# Editing a minibinder against a DUF192 domain-containing protein

Target, a DUF192 domain-containing protein from Luteibacter sp. 329MFSha: MLTRVLSVAFFLAPLAATAATPPSVTLHGARFSTEFAVSDAQRERGLMFRTELKPDQSMLFIFPDSQPRAFWMKNTLIPLDILYFDGARKLVAMQLNAQPCKADPCAIYPSDGRDAAYVLEVAAGAAGRLGLKLGETLAIEGAAPSAR

Starting design, a 76-residue minibinder: MKEREMLEFDTKEEVEEYLRKLKKEALAAGDLDLAEAISKALKQFISSPFNANKPYYMFYYEKDGKWILALGKRKR

The predicted pose of the binder on its target:
């Protein structure tokens, strides 16, 4: 005697997470995935305590105004190239191979008196690998958030 | 204080002496935001990115054998 059991099929549609296109920047034909730092807290944190930044990864600091700036490497564990862009997204200053700093006082890495509204941090050596020159344009892909 | 300045000094000590004098003047005038900016600069705390929403920026550094003090007011 074969007993047929009617199984009620539980149709669980998988919740498809639509992967949003990661924000990115393009500089000298090279694409970098980016994290945005747009609030005071995000900019202050920056890349602190990161143990790795891959050659195609970056952080883009977005400021509400264009003025002379300086960055530091406090609690930053990896060496960085610090790239300063004006309000027209033109490269106006570079500080290459900025070194980790764990304790005050930390060195500062200025925009050399140039006004900057965007700052891109990439792994040290990226500017040299790309042969970057002042005046190059930063392209921001995706929705660039407002600084506030 | 001027909207924007870049001042040159021969030594780091001259920058710091200038900043201590400026801090005394700011406190006497009741400008607590300026006094705070000067205190952060003296401790080598950079005001950018901390101070994107503050009325002042201020920092100093060595370049080409001179000490440069960058300071000014944030534009609206």
């Amino acid at each position: 005697m074969l007993t047929r059991v009617l199984s009620v099929a539980f149709f669980l549609a998988p919740l498809a997470a639509t992967a949003a296109t990661p924000p990115s920047v393009t500089l000298h034909g090279a694409r970098f995935s980016t994290e945005f730092a747009v609030s005071d807290a995000q900019r202050e944190r920056g890349l602190m305590f990161r143990t790795e930044l891959k050659p195609d990864q970056s952080m883009l600091f977005i400021f509400p105004d264009s003025q002379p700036r300086a960055f530091w490497m406090k609690n930053t564990l990896i060496p960085l190239d610090i790239l300063y862009f004006d309000g027209a997204r033109k490269l106006v200053a570079m500080q290459l191979n900025a070194q980790p700093c764990k304790a005050d006082p930390c060195a500062i890495y200025p925009s050399d008196g140039r006004d900057a509204a965007y700052v891109l941090e990439v792994a040290a050596g990226a500017a040299g690998r790309l042969g970057l020159k002042l005046g190059e344009t930063l392209a921001i892909e995706g929705a660039a958030p407002s600084a506030r | 204080m001027k909207e924007r300045e870049m001042l040159e000094f021969d030594t780091k000590e001259e920058v710091e002496e200038y900043l201590r004098k400026l801090k005394k003047e700011a406190l006497a005038a009741g400008d607590l935001d300026l006094a705070e900016a000067i205190s952060k600069a003296l401790k080598q705390f950079i005001s950018s990115p901390f101070n994107a929403n503050k009325p002042y920026y201020m920092f100093y550094y060595e370049k080409d054998g001179k000490w440069i003090l960058a300071l000014g007011k944030r534009k609206r």

The site lay mostly on target loops. In the starting complex, the binder's second strand ran across target Q67 to A70, I108 and P110, while a binder loop reached target W72. Around this largely nonpolar center, basic binder residues paired with target D65, D112 and D115.

All structures were computer models, and every effect on binding was predicted from their interfaces rather than measured. Each trial edited the running best, initially the starting design, and was compared with it.

## Trial 1

F50→L + F59→A came out behind in the prediction. Binder F50, in the loop, had rested on target E44 and W72, and binder F59, in the second strand, had covered target P68, R69, A70 and I108. The variant could not be placed reliably. Removing these rings plausibly cost buried surface, although neither edit was tested alone.

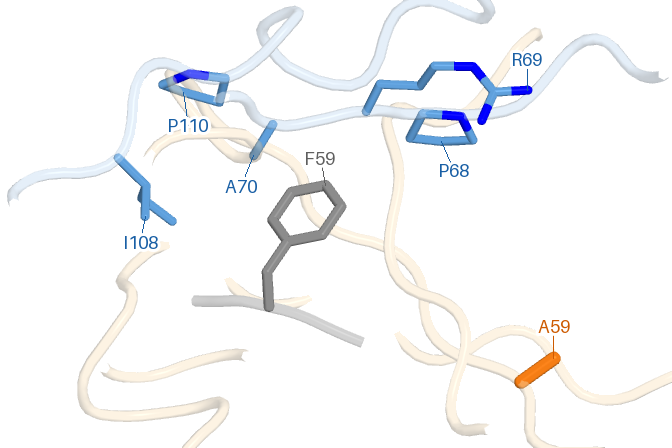
F59→A overlaid on the earlier pose near target P68, R69, A70 and I108, with the old side chain gray, the new one orange and target residues blue. Each close-up shows one of several predicted models, with close polar atoms joined by dashes; the text follows the consensus of the predictions, so the two can differ.

## Trial 2

R4→L + I46→R + P49→S was expected to reduce affinity. Binder R4, in the first strand, had formed a salt bridge with target D115, which leucine cannot do. In the binder loop, I46 had nestled against target A70, W72 and I108, while P49 only grazed the target. No dependable pose emerged, perhaps partly because arginine brought charge into a nonpolar patch.

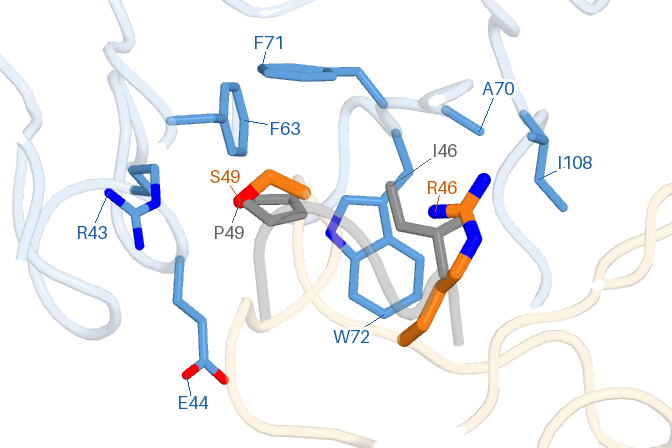
I46→R and P49→S, with target A70, W72 and I108.

## Trial 3

With F59→E + Y60→R + Y61→F, all in the second strand, the design fell behind in the prediction. Binder Y61 had lain on target I108 and P110, whereas Y60 had only brushed I108. The new pose was uncertain. Phenylalanine preserved a ring at 61, so the carboxylate replacing the well-packed F59 was a likelier, though unproven, source of trouble.

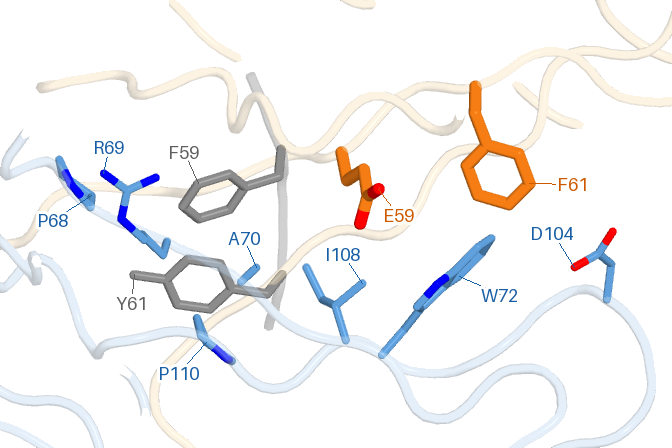
F59→E and Y61→F, with target P68, A70, I108 and P110.

## Trial 4

Q44→Y + R74→Y came out far ahead in the prediction. Binder Q44, in the second helix, had scarcely reached target W72 and I108; tyrosine settled against target W72 and D104. Near the binder's C-terminus, position 74 exchanged a salt bridge with target D65 for contact with target Q67. Binder F45 also gained target P105, and binder N53 gained a backbone hydrogen bond to target D40.

A broad ring with a polar tip plausibly suited the space between a tryptophan and an aspartate, though the credit belonged to the pair of edits. This variant became the running best.

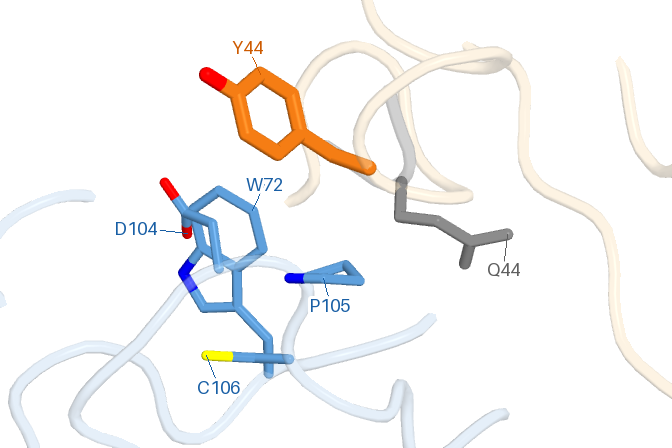
Q44→Y, with target W72, D104, P105 and C106.

## Trial 5

R4→V + Y44→R was expected to reduce affinity sharply. Binder R4 had touched target P68 as well as pairing with D115, and valine had neither its reach nor its charge. Arginine at 44 might have paired with target D104, but it replaced the ring against target W72, and no credible pose was found.

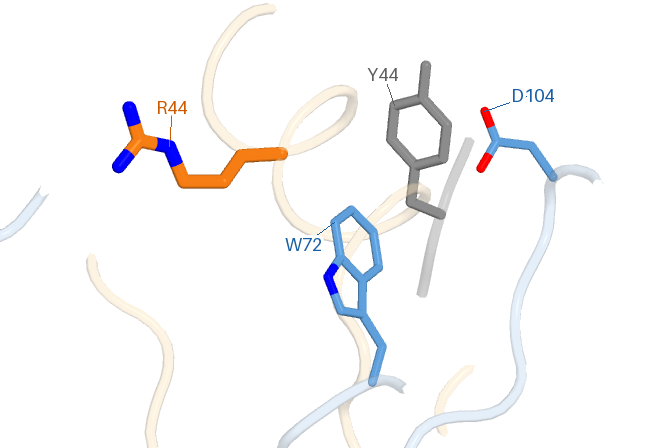
Y44→R overlaid on the earlier pose, with target W72 and D104.

## Trial 6

The loop edits F45→L + I46→A left the design far behind in the prediction. Binder F45 had leaned on target P105 and I108, next to I46 on target A70, W72 and I108. The complex could no longer be modelled with confidence. Both replacements were nonpolar but smaller, suggesting that hydrophobicity without enough reach was insufficient here.

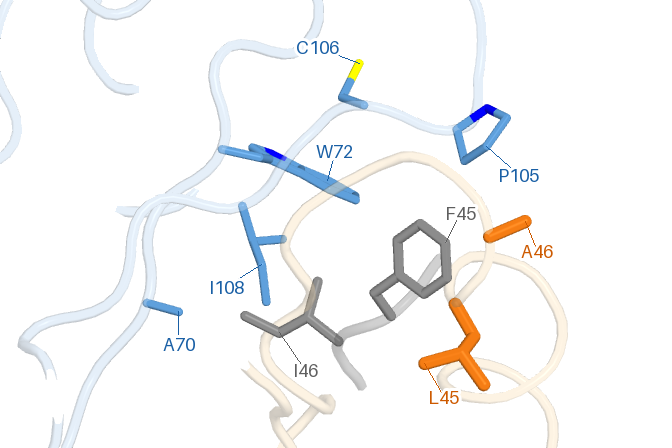
I46→A and F45→L overlaid on the earlier pose, with target A70, W72, P105 and I108.

## Trial 7

A large reduction in affinity was expected from Y44→K + Y57→L. Binder Y44 had met target W72 and D104, and binder Y57, in the second strand, had met target Q67. The variant's placement was unreliable. Like arginine before it, lysine at 44 apparently offered no substitute for the ring, although each came with another edit.

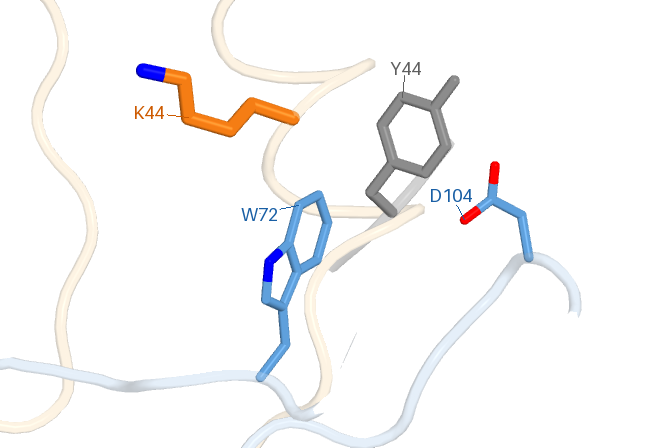
Y44→K overlaid on the earlier pose, with target W72 and D104.

## Trial 8

F45→E + P49→M came out behind in the prediction. Methionine extended the binder loop's contact from target W72 to A70 and F71. Glutamate, however, lost target P105 and only skimmed I108, and binder N53 lost its packing and backbone hydrogen bond with target D40. A short acidic side chain may have suited the nonpolar surface at 45 poorly.

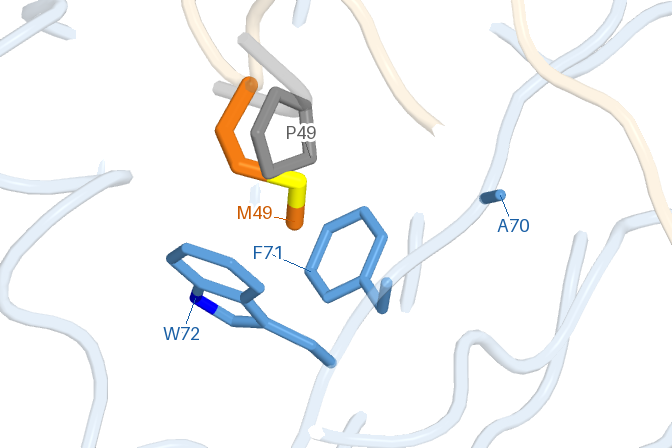
P49→M, with target A70, F71 and W72.

## Trial 9

F50→N + A52→S + N53→E was expected to reduce affinity greatly. This stretch of binder loop had gripped the target's helix: F50 made a backbone hydrogen bond to target R43 and touched R43, E44, F71 and W72, while A52 and N53 hydrogen-bonded to target D40. No trustworthy pose remained. Repulsion between the new glutamate and target D40 was one possible cause.

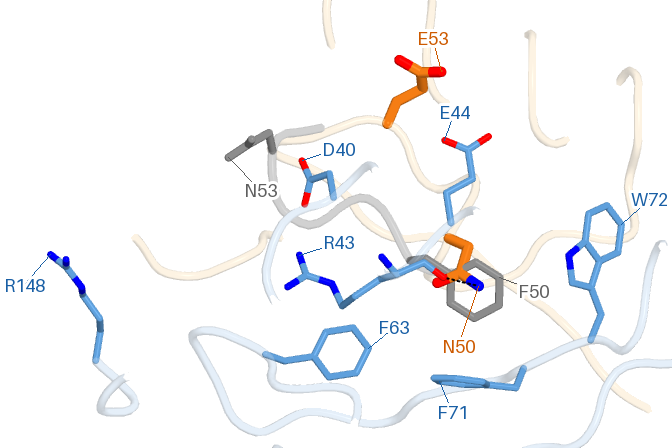
F50→N and N53→E, with target D40, R43, E44 and W72.

## Trial 10

In the prediction, P49→Q + Y61→R came out far behind. Binder Q49 still touched target W72, and binder R61 kept target I108 and P110 while adding a salt bridge to D112. Binder F59 also reached target P110. Elsewhere, binder Y57 left target Q67, and binder N53 lost its packing and backbone bond with target D40. These distant losses may have outweighed the local gains.

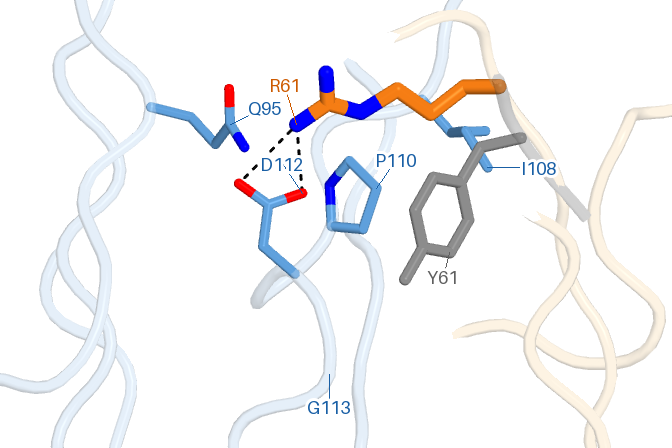
Y61→R, with target I108, P110 and D112.

## Trial 11

A52→N + Y57→L was expected to reduce affinity. Leucine maintained the strand's contact with target Q67. In the loop, binder A52 had rested on target P64 and made a backbone bond to D40, but asparagine held no lasting contact. Binder N53 also let go of target D40, which paired with binder K54 instead. The loop may have needed a small residue at 52 to sit close.

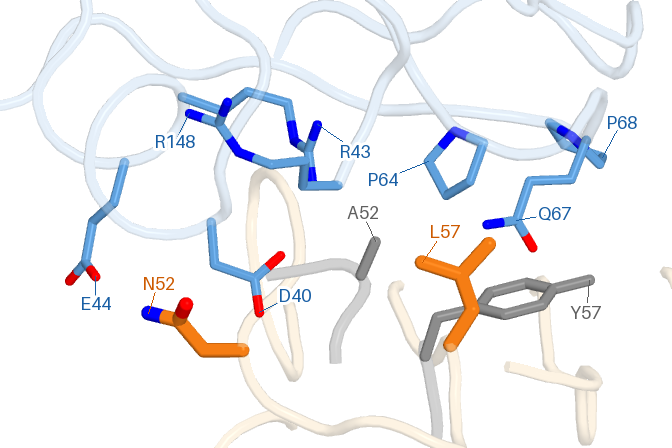
Y57→L and A52→N, with target D40, P64, Q67 and P68.

## Trial 12

The combination M6→V + N53→V + K63→H finished far behind in the prediction. Binder M6, in the first strand, had touched target G113; N53 had hydrogen-bonded to target D40; and K63, in the second strand, had paired with target D112. None of the replacements stayed in contact. Shorter reach, lost hydrogen bonding and histidine's weaker charge could all have contributed.

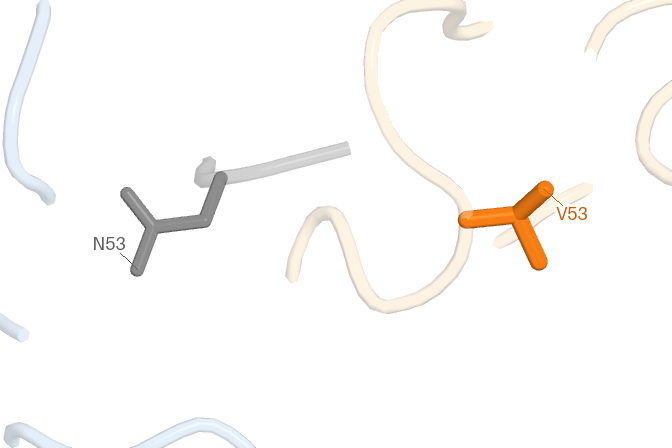
N53→V, with the old binder overlaid on the new pose and no target residue near enough to draw.

## Trial 13

Affinity was expected to fall with I46→T + K73→F + Y74→F. Binder position 73, in the third strand, still only grazed target Q67, and position 74 still lay against it. Threonine at 46 retained target I108 but lost A70 and W72, suggesting that it was too small or polar for that patch. Binder K54 again took over target D40 from N53.

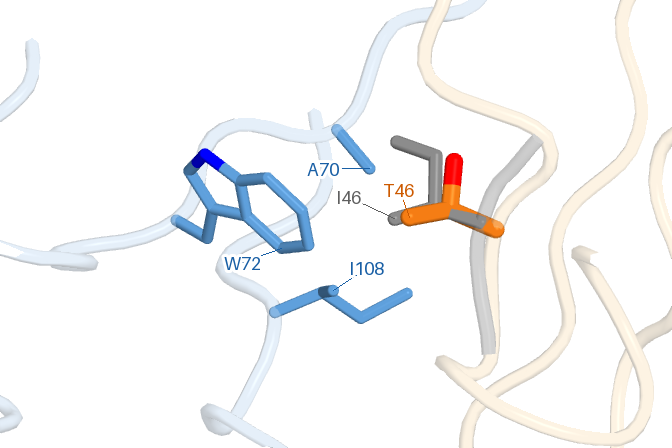
I46→T, with target A70, W72 and I108.

## Trial 14

F50→I + N53→K came out behind in the prediction. Binder I50 kept the backbone bond to target R43 and contact with R43, E44 and F71, but lost W72. Binder K53 touched target D40 without asparagine's hydrogen bonds and formed no salt bridge. Opposite charge alone apparently could not replace a well-placed amide.

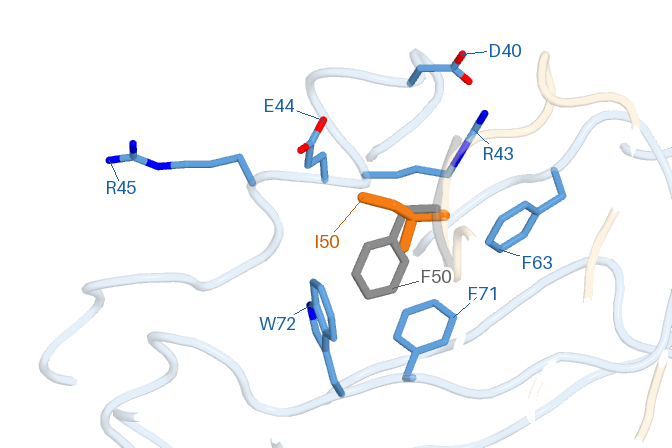
F50→I, with target R43, E44, F71 and W72.

## Trial 15

R4→S + N53→L + Y57→W was expected to reduce affinity substantially. Binder W57 added a hydrogen bond to target Q67 and contact with P68. However, binder S4 lost the salt bridge to target D115 and hardly reached P68, and binder L53 disengaged from target D40. Losing these polar anchors probably outweighed anything the larger ring offered.

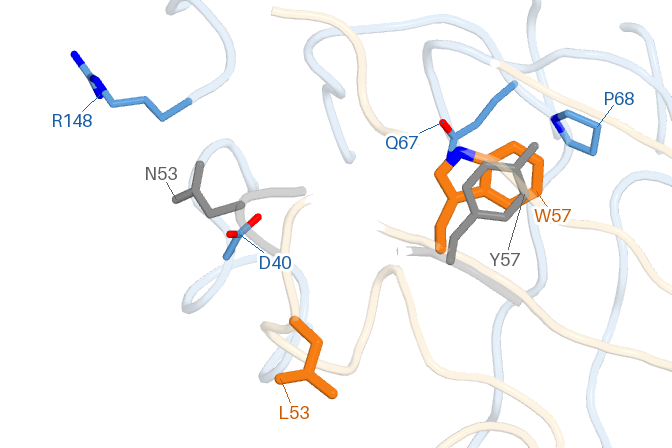
Y57→W and N53→L, with target D40, Q67 and P68.

## Trial 16

F50→W + Y60→L + Y61→L placed the design far behind in the prediction, and its pose was doubtful. Tryptophan may have crowded the space that binder F50 had occupied among target R43, E44, F71 and W72. In the strand, binder Y60 had little contact to lose, but leucine at 61 removed the ring over target I108 and P110.

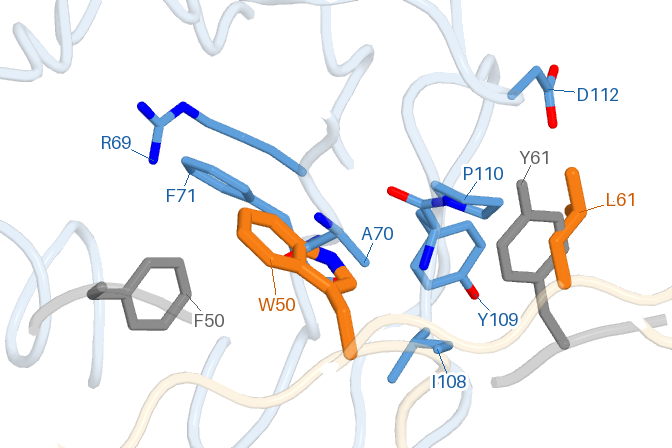
F50→W and Y61→L overlaid on the earlier pose, with target F71, I108 and P110.

## Trial 17

K12→F + F50→G + Y74→R was expected to enhance affinity. Binder position 12, in the first helix, had no lasting target contact before or after. Glycine at 50 gave up the ring's packing but kept the backbone bond to target R43, and binder N51 gained a hydrogen bond to target E44. The restored binder R74 hydrogen-bonded to target Q67, while binder N53 lost its backbone bond to target D40.

Glycine may have let the loop settle differently against the target's helix, although its effect was not isolated. All three edits entered the running best.

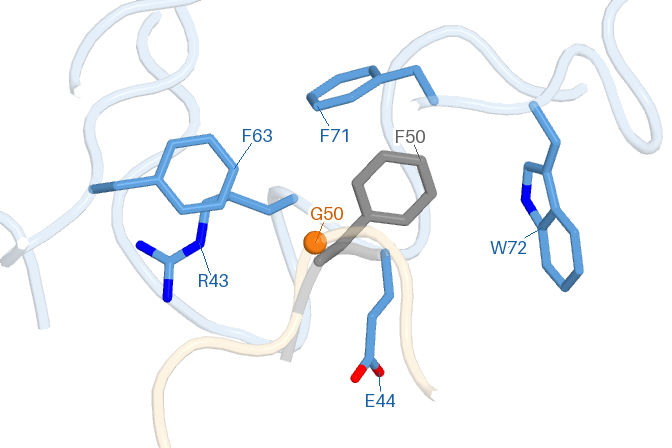
F50→G, with target R43, E44, F71 and W72.

## Trial 18

I46→V + G50→L + F59→W came out far behind in the prediction. Binder V46 lost target A70 and I108 and scarcely met W72. Binder L50 touched target R43 and F71 but lost the backbone bond. Binder W59 covered the same residues as phenylalanine, while target Q67 lost contact with binder Y57 and gained packing from R74. Added bulk apparently did not compensate for the loop's losses.

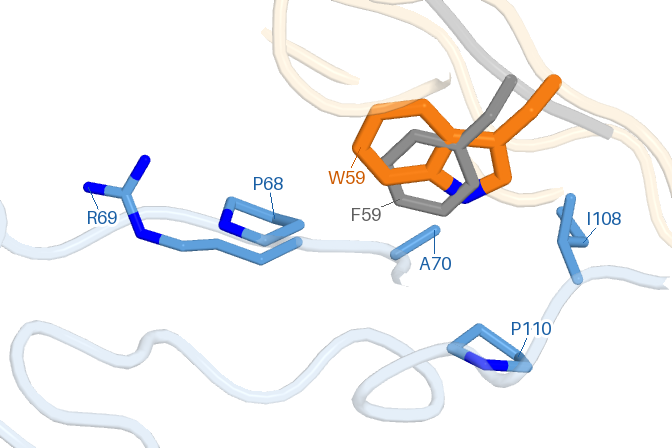
F59→W, with target P68, R69, A70 and I108.

## Trial 19

With F45→R + A70→V, the design came out ahead in the prediction. Binder R45 kept contact with target P105 and I108, plausibly through its long aliphatic stem. In the third strand, binder A70 had made no lasting contact, whereas valine reached target P68. That added packing may explain the gain, which came despite binder R74 lying near the like-charged target R69. Both edits were carried forward.

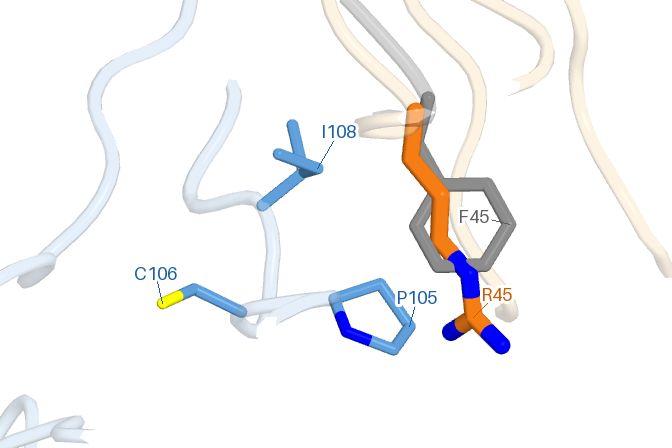
F45→R, with target P105, C106 and I108.

## The resulting design

The variant from trial 19 was the best overall: MKEREMLEFDTFEEVEEYLRKLKKEALAAGDLDLAEAISKALKYRISSPGNANKPYYMFYYEKDGKWILVLGKRKR

It differed from the start by K12→F + Q44→Y + F45→R + F50→G + A70→V, position 74 having returned to arginine. It came out far ahead of the start in the prediction, with a confidently modelled interface.

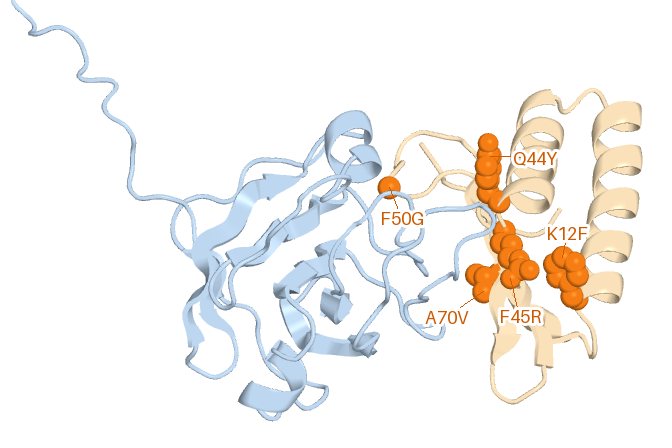
The final complex, with the target pale blue, the binder pale orange and side chains that differ from the start as orange spheres.

## What this target wants from a binder

Because edits always came in groups, these preferences were inferences. The predictions favored close nonpolar coverage of the site's center: binder Y44 against target W72, I46 among target A70, W72 and I108, and aromatic residues at binder 57, 59 and 61 across target Q67 to A70, I108 and P110. Binder V70 added contact with target P68, and binder 45 accepted either phenylalanine or arginine against target P105 and I108.

At the target's helix, the predictions favored backbone access and neutral hydrogen-bonding groups: binder G50 at target R43, with N51, a small A52 and N53 around target D40 and E44. At the rim, they favored keeping binder R4 and K63 paired with target D115 and D112.

The changes to avoid, on these predictions, were shrinking or charging binder 46 or 59, putting a basic residue at 44 or an acidic one at 45, and replacing R4 or N53. A new salt bridge or a larger side chain was not enough when established contacts were lost elsewhere.